# Antibody variants against an IS200/IS605 family transposase

The surface covered by this antibody Fv was a patch of helices and loops, with a small contribution from a strand, on an IS200/IS605 family transposase from the Bacteroidota/Chlorobiota group. All structures and outcomes here came from computation, and none was measured in the laboratory.

Target sequence: MPYTRLVLHAVWSVKERKPLMSKFNKDALCCHIREYATGKNIHLLNINGWLDHLHALISLSTDQNVATVMNLIKGESSYWANRNLFWAEHFGWQDDYFAVSVSRSHEERVYRYIENQEKHHRRKTYLDEYYEFIDRFKFENNLSKS

Starting antibody: VH: QVQLQESGPGLVKPSETLSLTCTVSGFPVSDAQKHWVRQAPGKGLEWLGVILRGGNTYYNTPFTSRLTISVDTSKNQFSLKLSSVTAADTAVYYCARGYDNYFDHWGQGTLVTVSS VL: EIVLTQSPDFQSVTPKEKVTITCRASQSVDNDLHWYQQKPDQSPKLLIKHATTLVSGIPSRFSGSGSGTDFTLTINSLEAEDAATYYCQQMWDSPVTFGQGTKLEIK

In silico complex, binder last:
């Protein structure tokens, strides 16, 4: 029986970054994703978002991979949202997503960051956040090569 | 033509259950956010709760222990049950269709009086 | 819970005057603020959606403005039929809430 700890922080946005999610609709969508994940044995540690994007903290089992887990979550949530929340306007996710591994020492910080999405986006757009993450993790990866 | 119509008893005794039905025409009841809103005499509007297309319910905090919203797709209806009523529950009760984040169609309202 | 506070609670107005009603949210609701008119013994009627968008069939004398926390409903050249109570509403966060209402009467 393998002992693994594979935690990732995933981020993905609404198509064309349209700010379609009120807090009510975002909370309802996140609630559904939690229920779906449980039923698919996807260990979702946290999920939250703001207006135009979602963040998830996911613990991968040894028989799961990022692409499969993300396809399941994004596919189901888009289908559910269109049938339950956004039938006046078509809802879809952008094809791309951001996903990075999270070390044990950073899990709590990332968890709290996901919890506080409204606070983080008072003055920052999704694109600002996205590029900050790209720079941060790219810089960290370059340092680890030295 | 989208229409919503409330029906049910206009008088309910204290401690009993208030039960109302909203009959919907012009769209399948399964295709909408289905809300209940009430208005005490001379007072403002108070949202009670919603049942979504998929059956998930969200109730306003004071009502979480007493309120049930349900759907009967075969009759194109959805319903409200509010248990353990008191005089404070006397109000006009409206059913409403949610569209996006607003209520685009309302029933005519039905007065329910809680009195012994 | 997001509290919506309307001002004024009551206003007695002369026909053809400009009327302004405000709605202040306790926290930002972006543009998720909608306005309803309720005449005596009638159900509410949607006037303005998403803060500024006039609903089809509503007279052009009605307009809405604002975003975030401060919103305004304006009636240019009030008509006698506009005597009613007006409510703002948000569904930005659960629970759905309404303002306490603004009653307009004709002098």
């Amino acid at each position: 029986m393998p002992y693994t700890r594979l935690v990732l922080h995933a981020v993905w946005s609404v198509k064309e970054r349209k700010p379609l999610m009120s807090k009510f609709n975002k909370d309802a969508l996140c609630c559904h994703i939690r229920e779906y994940a449980t039923g698919k044995n996807i260990h979702l540690l946290n999920i939250n978002g703001w207006l135009d994007h979602l963040h998830a903290l996911i613990s991968l089992s040894t028989d799961q991979n990022v692409a499969t887990v993300m396809n399941l979550i994004k596919g189901e949530s888009s289908y559910w949202a269109n049938r339950n929340l956004f039938w006046a306007e078509h809802f879809g996710w952008q094809d791309d997503y951001f996903a990075v591994s999270v070390s044990r020492s950073h899990e709590e910080r990332v968890y709290r960051y996901i919890e506080n999405q409204e606070k983080h986006h008072r003055r920052k757009t999704y694109l600002d956040e996205y590029y900050e993450f790209i720079d941060r993790f790219k810089f960290e990866n370059n340092l680890s090569k030295s | 033509q989208v229409q919503l119509q409330e029906s049910g008893p206009g008088l309910v005794k204290p401690s009993e259950t208030l039960s109302l039905t909203c009959t919907v025409s012009g769209f399948p009841v399964s295709d909408a956010q289905k809300h209940w809103v009430r208005q005490a005499p001379g007072k403002g509007l108070e949202w009670l709760g919603v049942i979504l297309r998929g059956g998930n319910t969200y109730y306003n905090t004071p009502f979480t222990s007493r309120l049930t919203i349900s759907v009967d797709t075969s009759k194109n209806q959805f319903s409200l049950k509010l248990s353990s009523v008191t005089a404070a529950d006397t109000a006009v009760y409206y059913c409403a269709r949610g569209y996006d984040n607003y209520f685009d169609h309302w029933g005519q309202g039905t007065l329910v009086t809680v009195s012994s | 819970e997001i509290v919506l506070t309307q001002s004024p609670d009551f206003q007695s107005v002369t026909p053809k005057e400009k009327v302004t009603i405000t709605c202040r949210a306790s926290q930002s609701v972006d543009n998720d603020l909608h306005w309803y008119q309720q005449k005596p013994d009638q159900s509410p009627k949607l006037l303005i959606k998403h803060a500024t968008t006039l609903v089809s069939g509503i007279p052009s004398r009605f307009s809405g403005s604002g975003s975030g926390t401060d919103f305004t409903l304006t009636i240019n050249s009030l008509e006698a039929e506009d005597a009613a109570t007006y409510y703002c509403q948000q569904m930005w966060d659960s629970p759905v809430t309404f303002g306490q209402g603004t009653k307009l009467e004709i002098k």

Each variant was compared with the parent sequence, meaning the best design up to that point. Antibody residues are marked heavy or light, and numbering runs sequentially along each chain rather than following an antibody scheme.

## 1. Light aspartate 32 to phenylalanine

Mutating light aspartate 32 to phenylalanine gave a variant that ranked far higher and became the parent sequence. In CDR-L1, the aspartate had made no stable contact, whereas the ring lay against target Ser22. Heavy Asp100 also gained contact with target Phe86 and a hydrogen bond to the backbone of target Trp87, so the benefit may have extended beyond local packing.

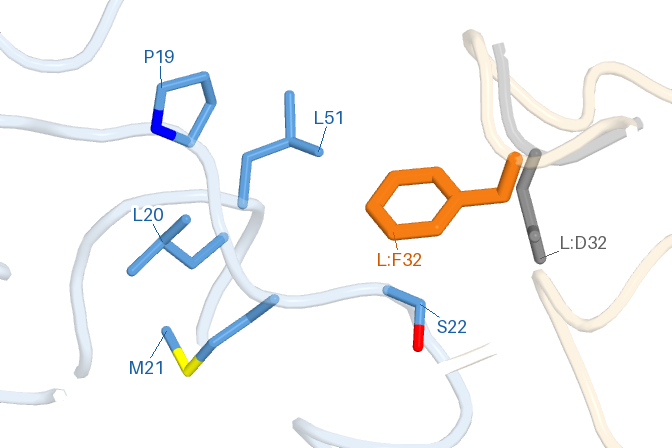
Light aspartate 32 (gray) to phenylalanine (orange), with target Pro19, Leu20, Met21, Ser22 and Leu51 in blue. Here and below, any dashes link polar atoms that lie close in one sampled model; the discussion ignores those that don't recur across predictions.

## 2. Light methionine 91 to tyrosine

Changing light methionine 91 to tyrosine left the rank about the same, and methionine stayed. Both side chains reached from CDR-L3 to target Phe24, while heavy Asp100 lost its bond to the target Trp87 backbone. Pairing two aromatic rings apparently offered no net advantage.

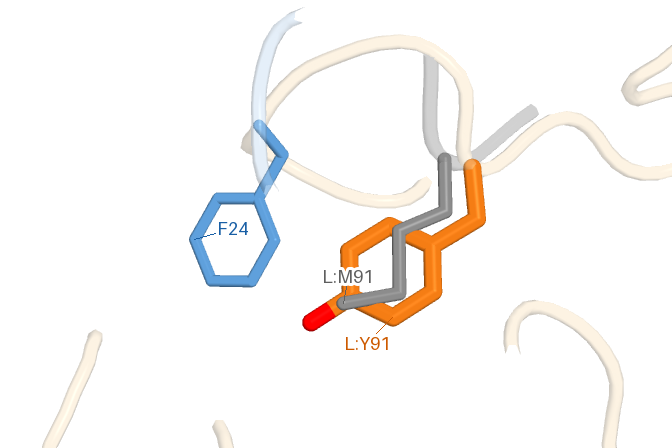
Light methionine 91 to tyrosine beside target Phe24.

## 3. Heavy aspartate 100 to leucine

The variant carrying heavy aspartate 100 to leucine ranked lower and was dropped. This CDR-H3 aspartate had touched target Phe86 and hydrogen-bonded to the target Trp87 backbone. Leucine instead rested against target Trp87 and Ala88 in a shifted pose, and heavy Arg53 and Gly54 lost hydrogen bonds. Hydrophobic contact probably could not replace the polar anchoring.

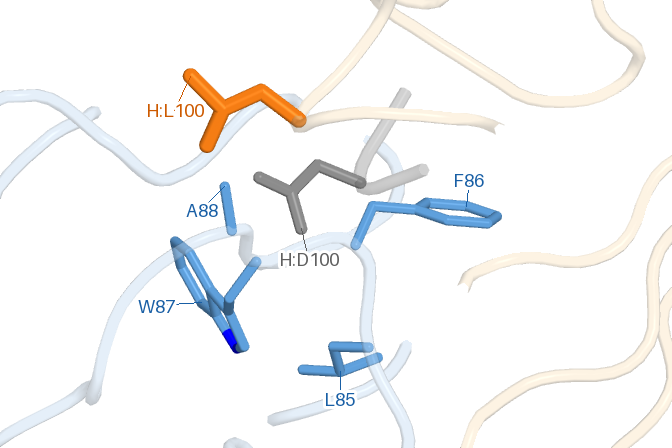
Heavy aspartate 100 to leucine, with target Leu85, Phe86, Trp87 and Ala88.

## 4. Light aspartate 93 to valine

With light aspartate 93 mutated to valine, the design ranked lower, so aspartate was retained. Valine in CDR-L3 still touched target Lys23 but could not form the salt bridge, and the antibody shifted. That charge pair seemed to outweigh any repulsion from nearby target Asp27.

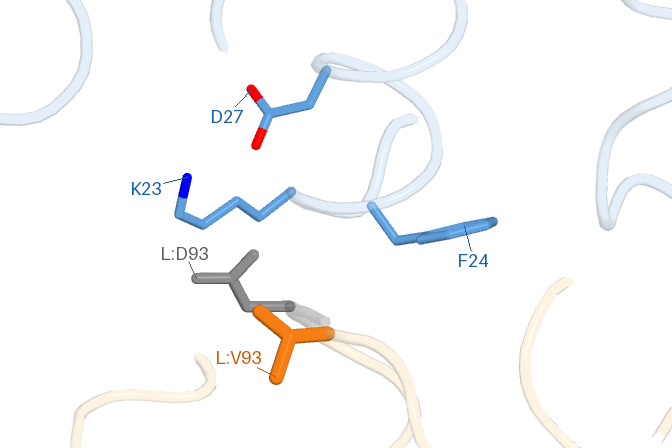
Light aspartate 93 to valine near target Lys23, Phe24 and Asp27.

## 5. Light phenylalanine 32 to asparagine

Light phenylalanine 32 to asparagine ranked lower than the parent sequence and was discarded. Asparagine only grazed target Ser22, where the ring had packed. The pose moved, and heavy Tyr99 lost contact with target Trp87. Together with the starting aspartate, this suggested that short polar side chains filled this space poorly.

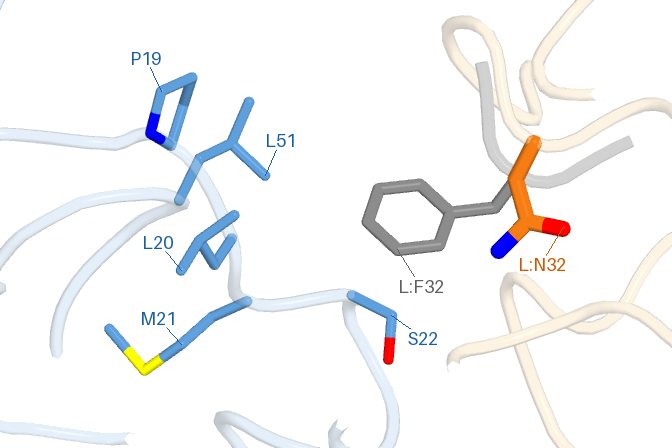
Light phenylalanine 32 to asparagine, with target Pro19 through Ser22 and Leu51.

## 6. Heavy asparagine 56 to methionine

The rank held steady after mutation of heavy asparagine 56 to methionine, which was not adopted. From CDR-H2, methionine packed against target Trp80, which asparagine had scarcely reached. However, heavy Tyr99 and Asp100 lost packing with target Trp87 and Phe86, respectively, possibly cancelling the gain.

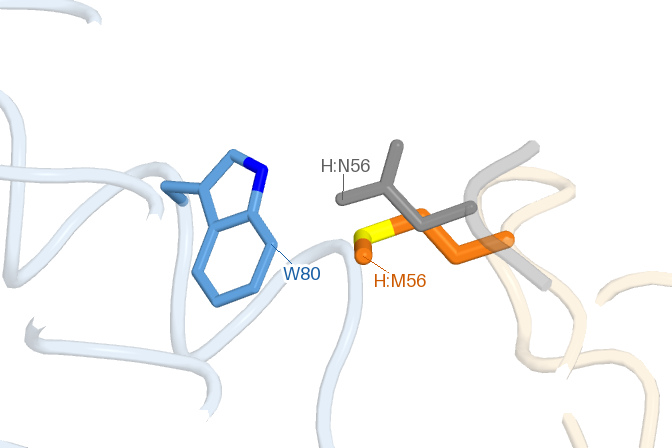
Heavy asparagine 56 to methionine beside target Trp80.

## 7. Heavy arginine 53 to glutamine

Heavy arginine 53 to glutamine ranked about level with the parent sequence, which stayed unchanged. Glutamine preserved the CDR-H2 packing against target Arg83 and Asn84, but not the hydrogen bonds to the backbone of target Asn82 and Arg83. Removing a positive charge near target Arg83 may have compensated.

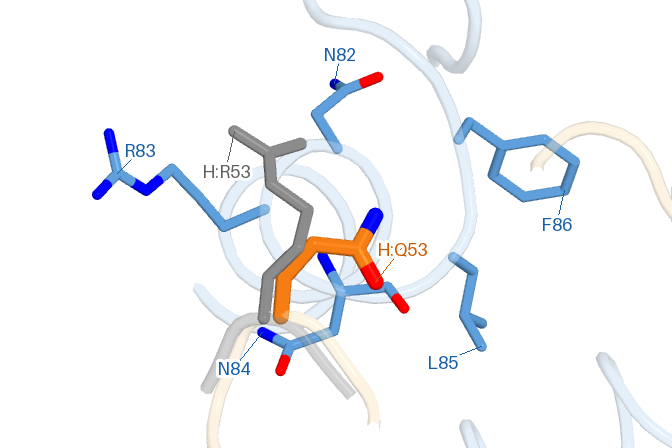
Heavy arginine 53 to glutamine along target Asn82 through Phe86.

## 8. Heavy tyrosine 99 to lysine

Mutating heavy tyrosine 99 to lysine made little difference to the rank, and tyrosine remained. The CDR-H3 ring had lain against target Trp87 and Ala88, while lysine found no lasting partner. The antibody shifted, bringing heavy Gln33 and Val50 onto target Phe86. Similar rearrangements accompanied variants 3 and 4, so movement alone probably did not explain their lower ranks.

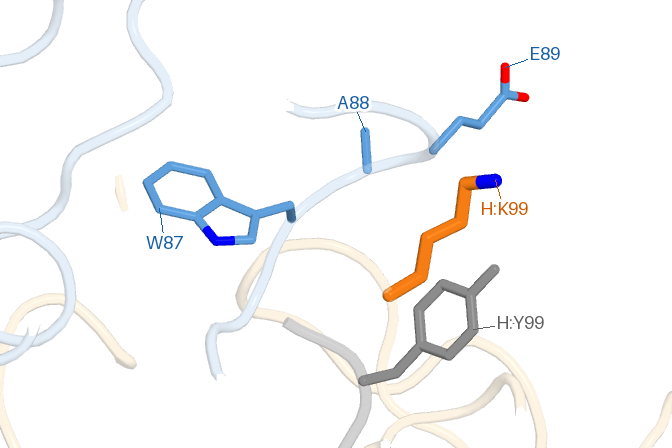
Heavy tyrosine 99 to lysine, with target Trp87, Ala88 and Glu89.

## 9. Heavy tyrosine 58 to valine

The design ranked lower with heavy tyrosine 58 changed to valine, and the mutation was set aside. Both CDR-H2 side chains contacted target Phe24, and heavy Tyr99 even gained a hydrogen bond to the target Ala88 backbone. The contacts did not explain the decline, although a broad ring may cover phenylalanine better than valine can.

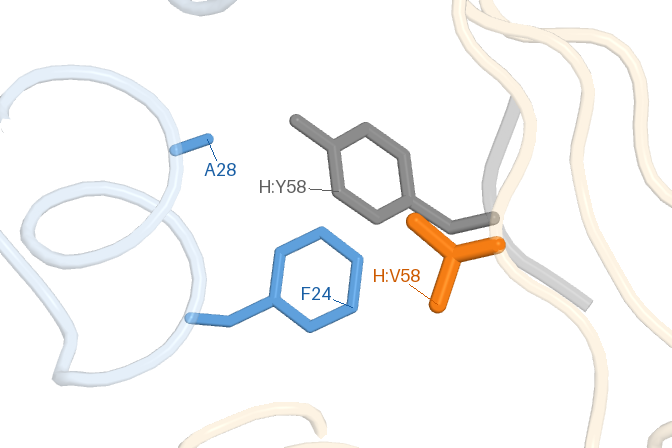
Heavy tyrosine 58 to valine near target Phe24 and Ala28.

## 10. Heavy aspartate 31 to asparagine

Heavy aspartate 31 to asparagine ranked about the same and was not carried forward. The CDR-H1 aspartate had only brushed target Trp87, and asparagine made no consistent contact. Heavy Asp100 lost its bond to the target Trp87 backbone without evident cost. Charge seemed unimportant at the peripheral heavy position 31.

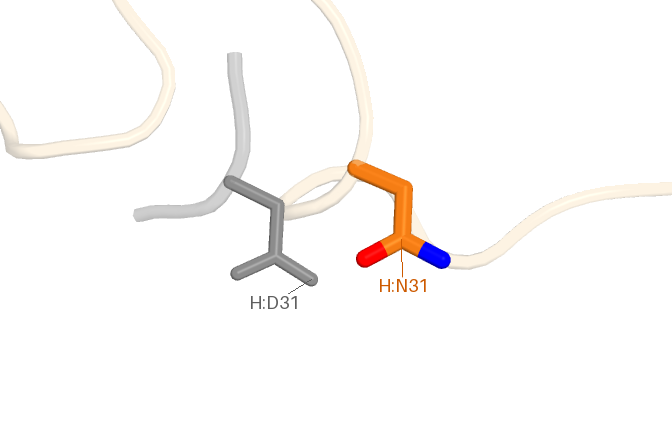
Heavy aspartate 31 to asparagine, with no target residue near enough to draw.

## 11. Light methionine 91 to alanine

Changing light methionine 91 to alanine produced a variant that ranked higher and became the parent sequence. Alanine gave up most of methionine's contact with target Phe24, but heavy Asn101 now packed there. Heavy Asp100 gained a hydrogen bond to target Asn25 and heavy Gln33 met target Phe86, while heavy Tyr99 left target Trp87 and Ala88. Since bulky tyrosine had only matched methionine, a small side chain plausibly gave CDR-H3 room to settle.

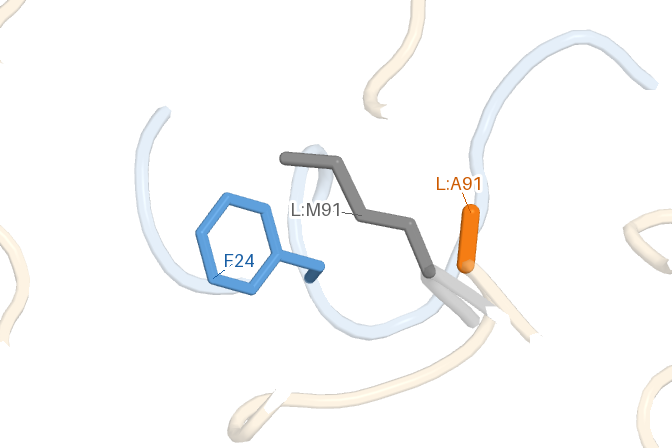
Light methionine 91 to alanine beside target Phe24.

## 12. Heavy glutamine 33 to phenylalanine

Heavy glutamine 33 to phenylalanine ranked far lower and was rejected. In CDR-H1, glutamine had combined packing against target Phe86 with a hydrogen bond to the target Leu85 backbone. Phenylalanine touched both residues but could not make that bond, and heavy Asp100 lost its bond to target Asn25. The ring may have covered a backbone group that needed a polar partner.

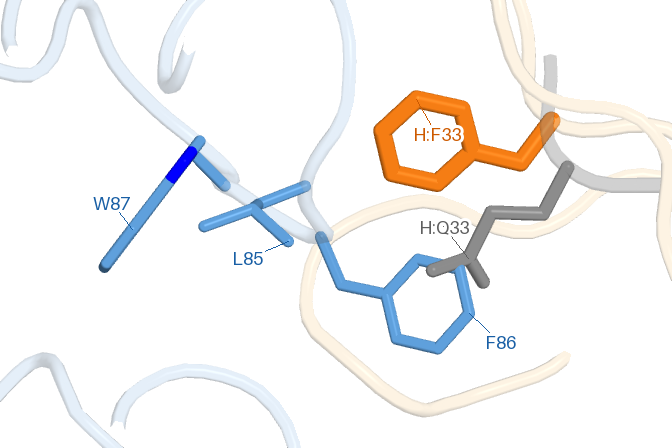
Heavy glutamine 33 to phenylalanine, with target Leu85, Phe86 and Trp87.

## 13. Light tryptophan 92 to valine

After mutation of light tryptophan 92 to valine, the design ranked lower, so tryptophan stayed. This CDR-L3 residue had spanned target Ser22, Lys23, Trp50 and Leu51, with backbone hydrogen bonds to target Lys23 and Phe24. Of these, valine kept only the target Trp50 contact and Lys23 bond, and the pose changed. It was probably too small to bridge the patch.

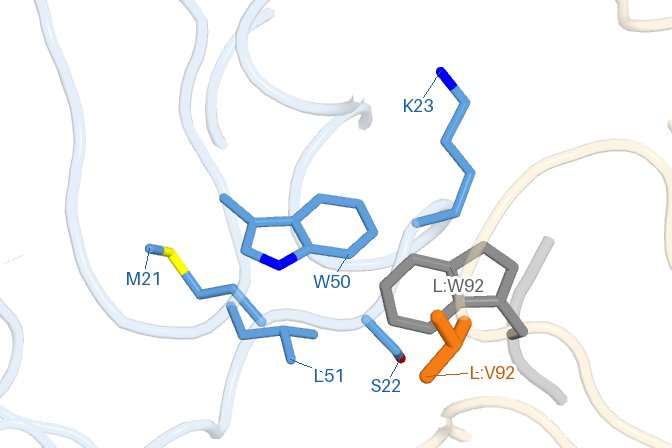
Light tryptophan 92 to valine among target Met21, Ser22, Lys23, Trp50 and Leu51.

## 14. Heavy alanine 32 to glycine

The rank was essentially unchanged by heavy alanine 32 to glycine, and alanine was kept. Neither CDR-H1 residue made much contact: alanine skimmed target Phe86, and glycine target Arg83. Nearby changes appeared to balance, as heavy Gln33 and Arg53 gained hydrogen bonds to target Asn84 while bonds to the backbone of target Arg83 and Phe86 disappeared.

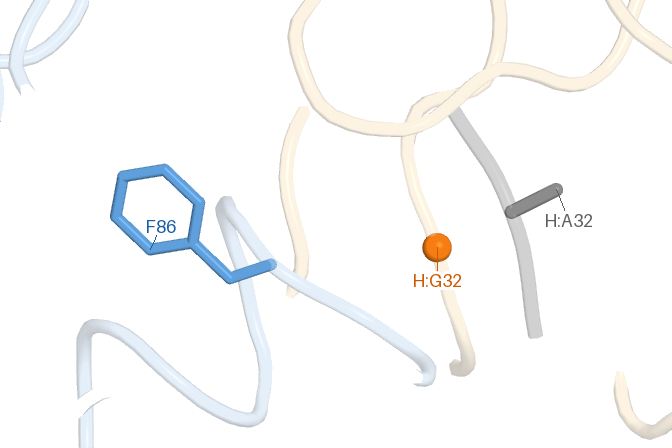
Heavy alanine 32 to glycine near target Phe86.

## 15. Heavy glycine 98 to valine

The variant with heavy glycine 98 changed to valine ranked far lower and was abandoned. Glycine had hardly touched target Phe86, and valine made no stable contact. Yet the pose shifted, and heavy Asp100 lost hydrogen bonds to target Asn25 and the target Phe86 backbone. Glycine's small size or backbone freedom probably supported the shape of CDR-H3.

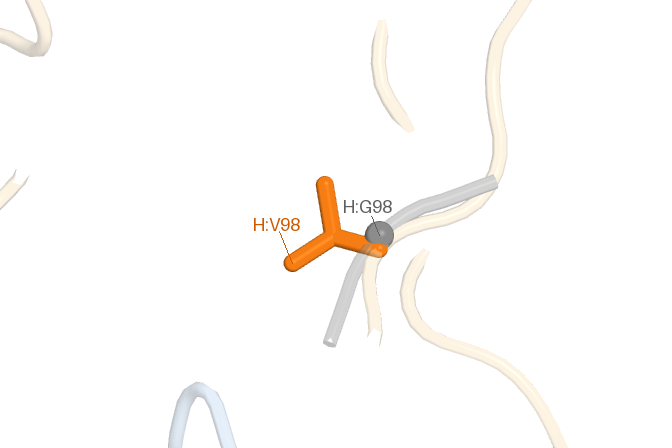
Heavy glycine 98 to valine, with the old antibody overlaid on the new pose and no target residue close enough to draw.

## 16. Heavy asparagine 56 to isoleucine

Heavy asparagine 56 to isoleucine ranked higher and was adopted. Isoleucine turned a marginal contact with target Trp80 into hydrophobic packing, with no contact changes elsewhere. Methionine had also reached this ring without improving the rank, so the branched shape may have fitted with less disturbance, although the two were tested in different parent sequences.

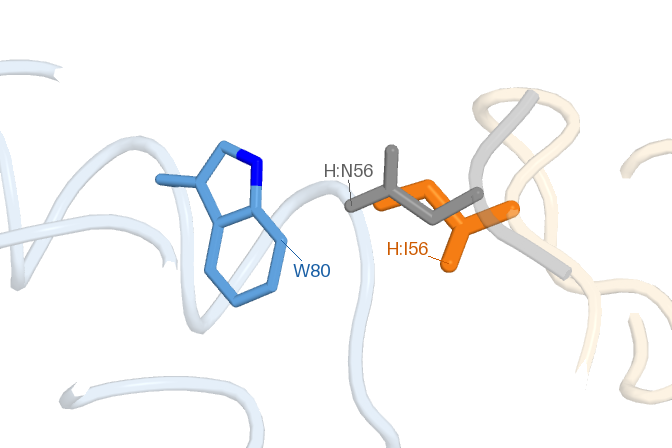
Heavy asparagine 56 to isoleucine beside target Trp80.

## Final design

Variant 16 was the overall best and ranked far higher than the start, with a confidently predicted interface. It combined light aspartate 32 to phenylalanine, light methionine 91 to alanine and heavy asparagine 56 to isoleucine.

Final antibody: VH: QVQLQESGPGLVKPSETLSLTCTVSGFPVSDAQKHWVRQAPGKGLEWLGVILRGGITYYNTPFTSRLTISVDTSKNQFSLKLSSVTAADTAVYYCARGYDNYFDHWGQGTLVTVSS VL: EIVLTQSPDFQSVTPKEKVTITCRASQSVDNFLHWYQQKPDQSPKLLIKHATTLVSGIPSRFSGSGSGTDFTLTINSLEAEDAATYYCQQAWDSPVTFGQGTKLEIK

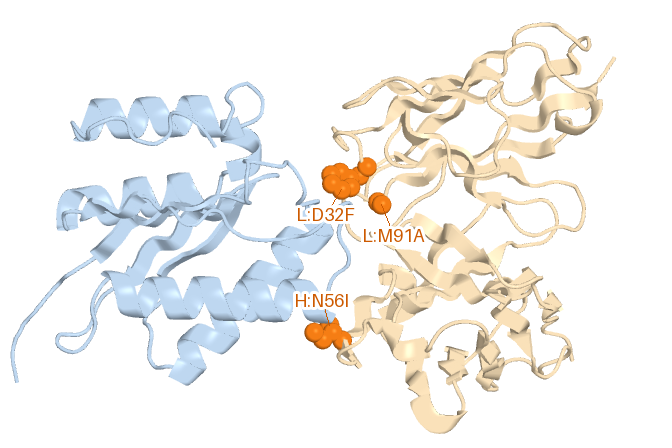
The final complex, with the target pale blue, the antibody pale orange and side chains differing from the start as orange spheres.

## What this target wanted from a binder

On the light chain, the predictions favored large aromatics: light Phe32 against target Met21 and Ser22, and light Trp92 across target Ser22, Lys23, Trp50 and Leu51. They also favored an acid at light 93 to pair with target Lys23, and a small side chain at light 91.

On the heavy chain, they favored an aromatic at heavy 58 against target Phe24 and a branched hydrophobic residue at heavy 56 against target Trp80. Around target Phe86, the preferred partners were the polar heavy Gln33 and Asp100, apparently supported by heavy Gly98.

The changes to avoid, according to the predictions, were replacing those polar or charged partners with hydrophobic residues, shrinking the aromatics at light 32, light 92 or heavy 58, and adding bulk at heavy 98. Heavy 31, 32, 53 and 99 each tolerated the one mutation tried, without a predicted gain.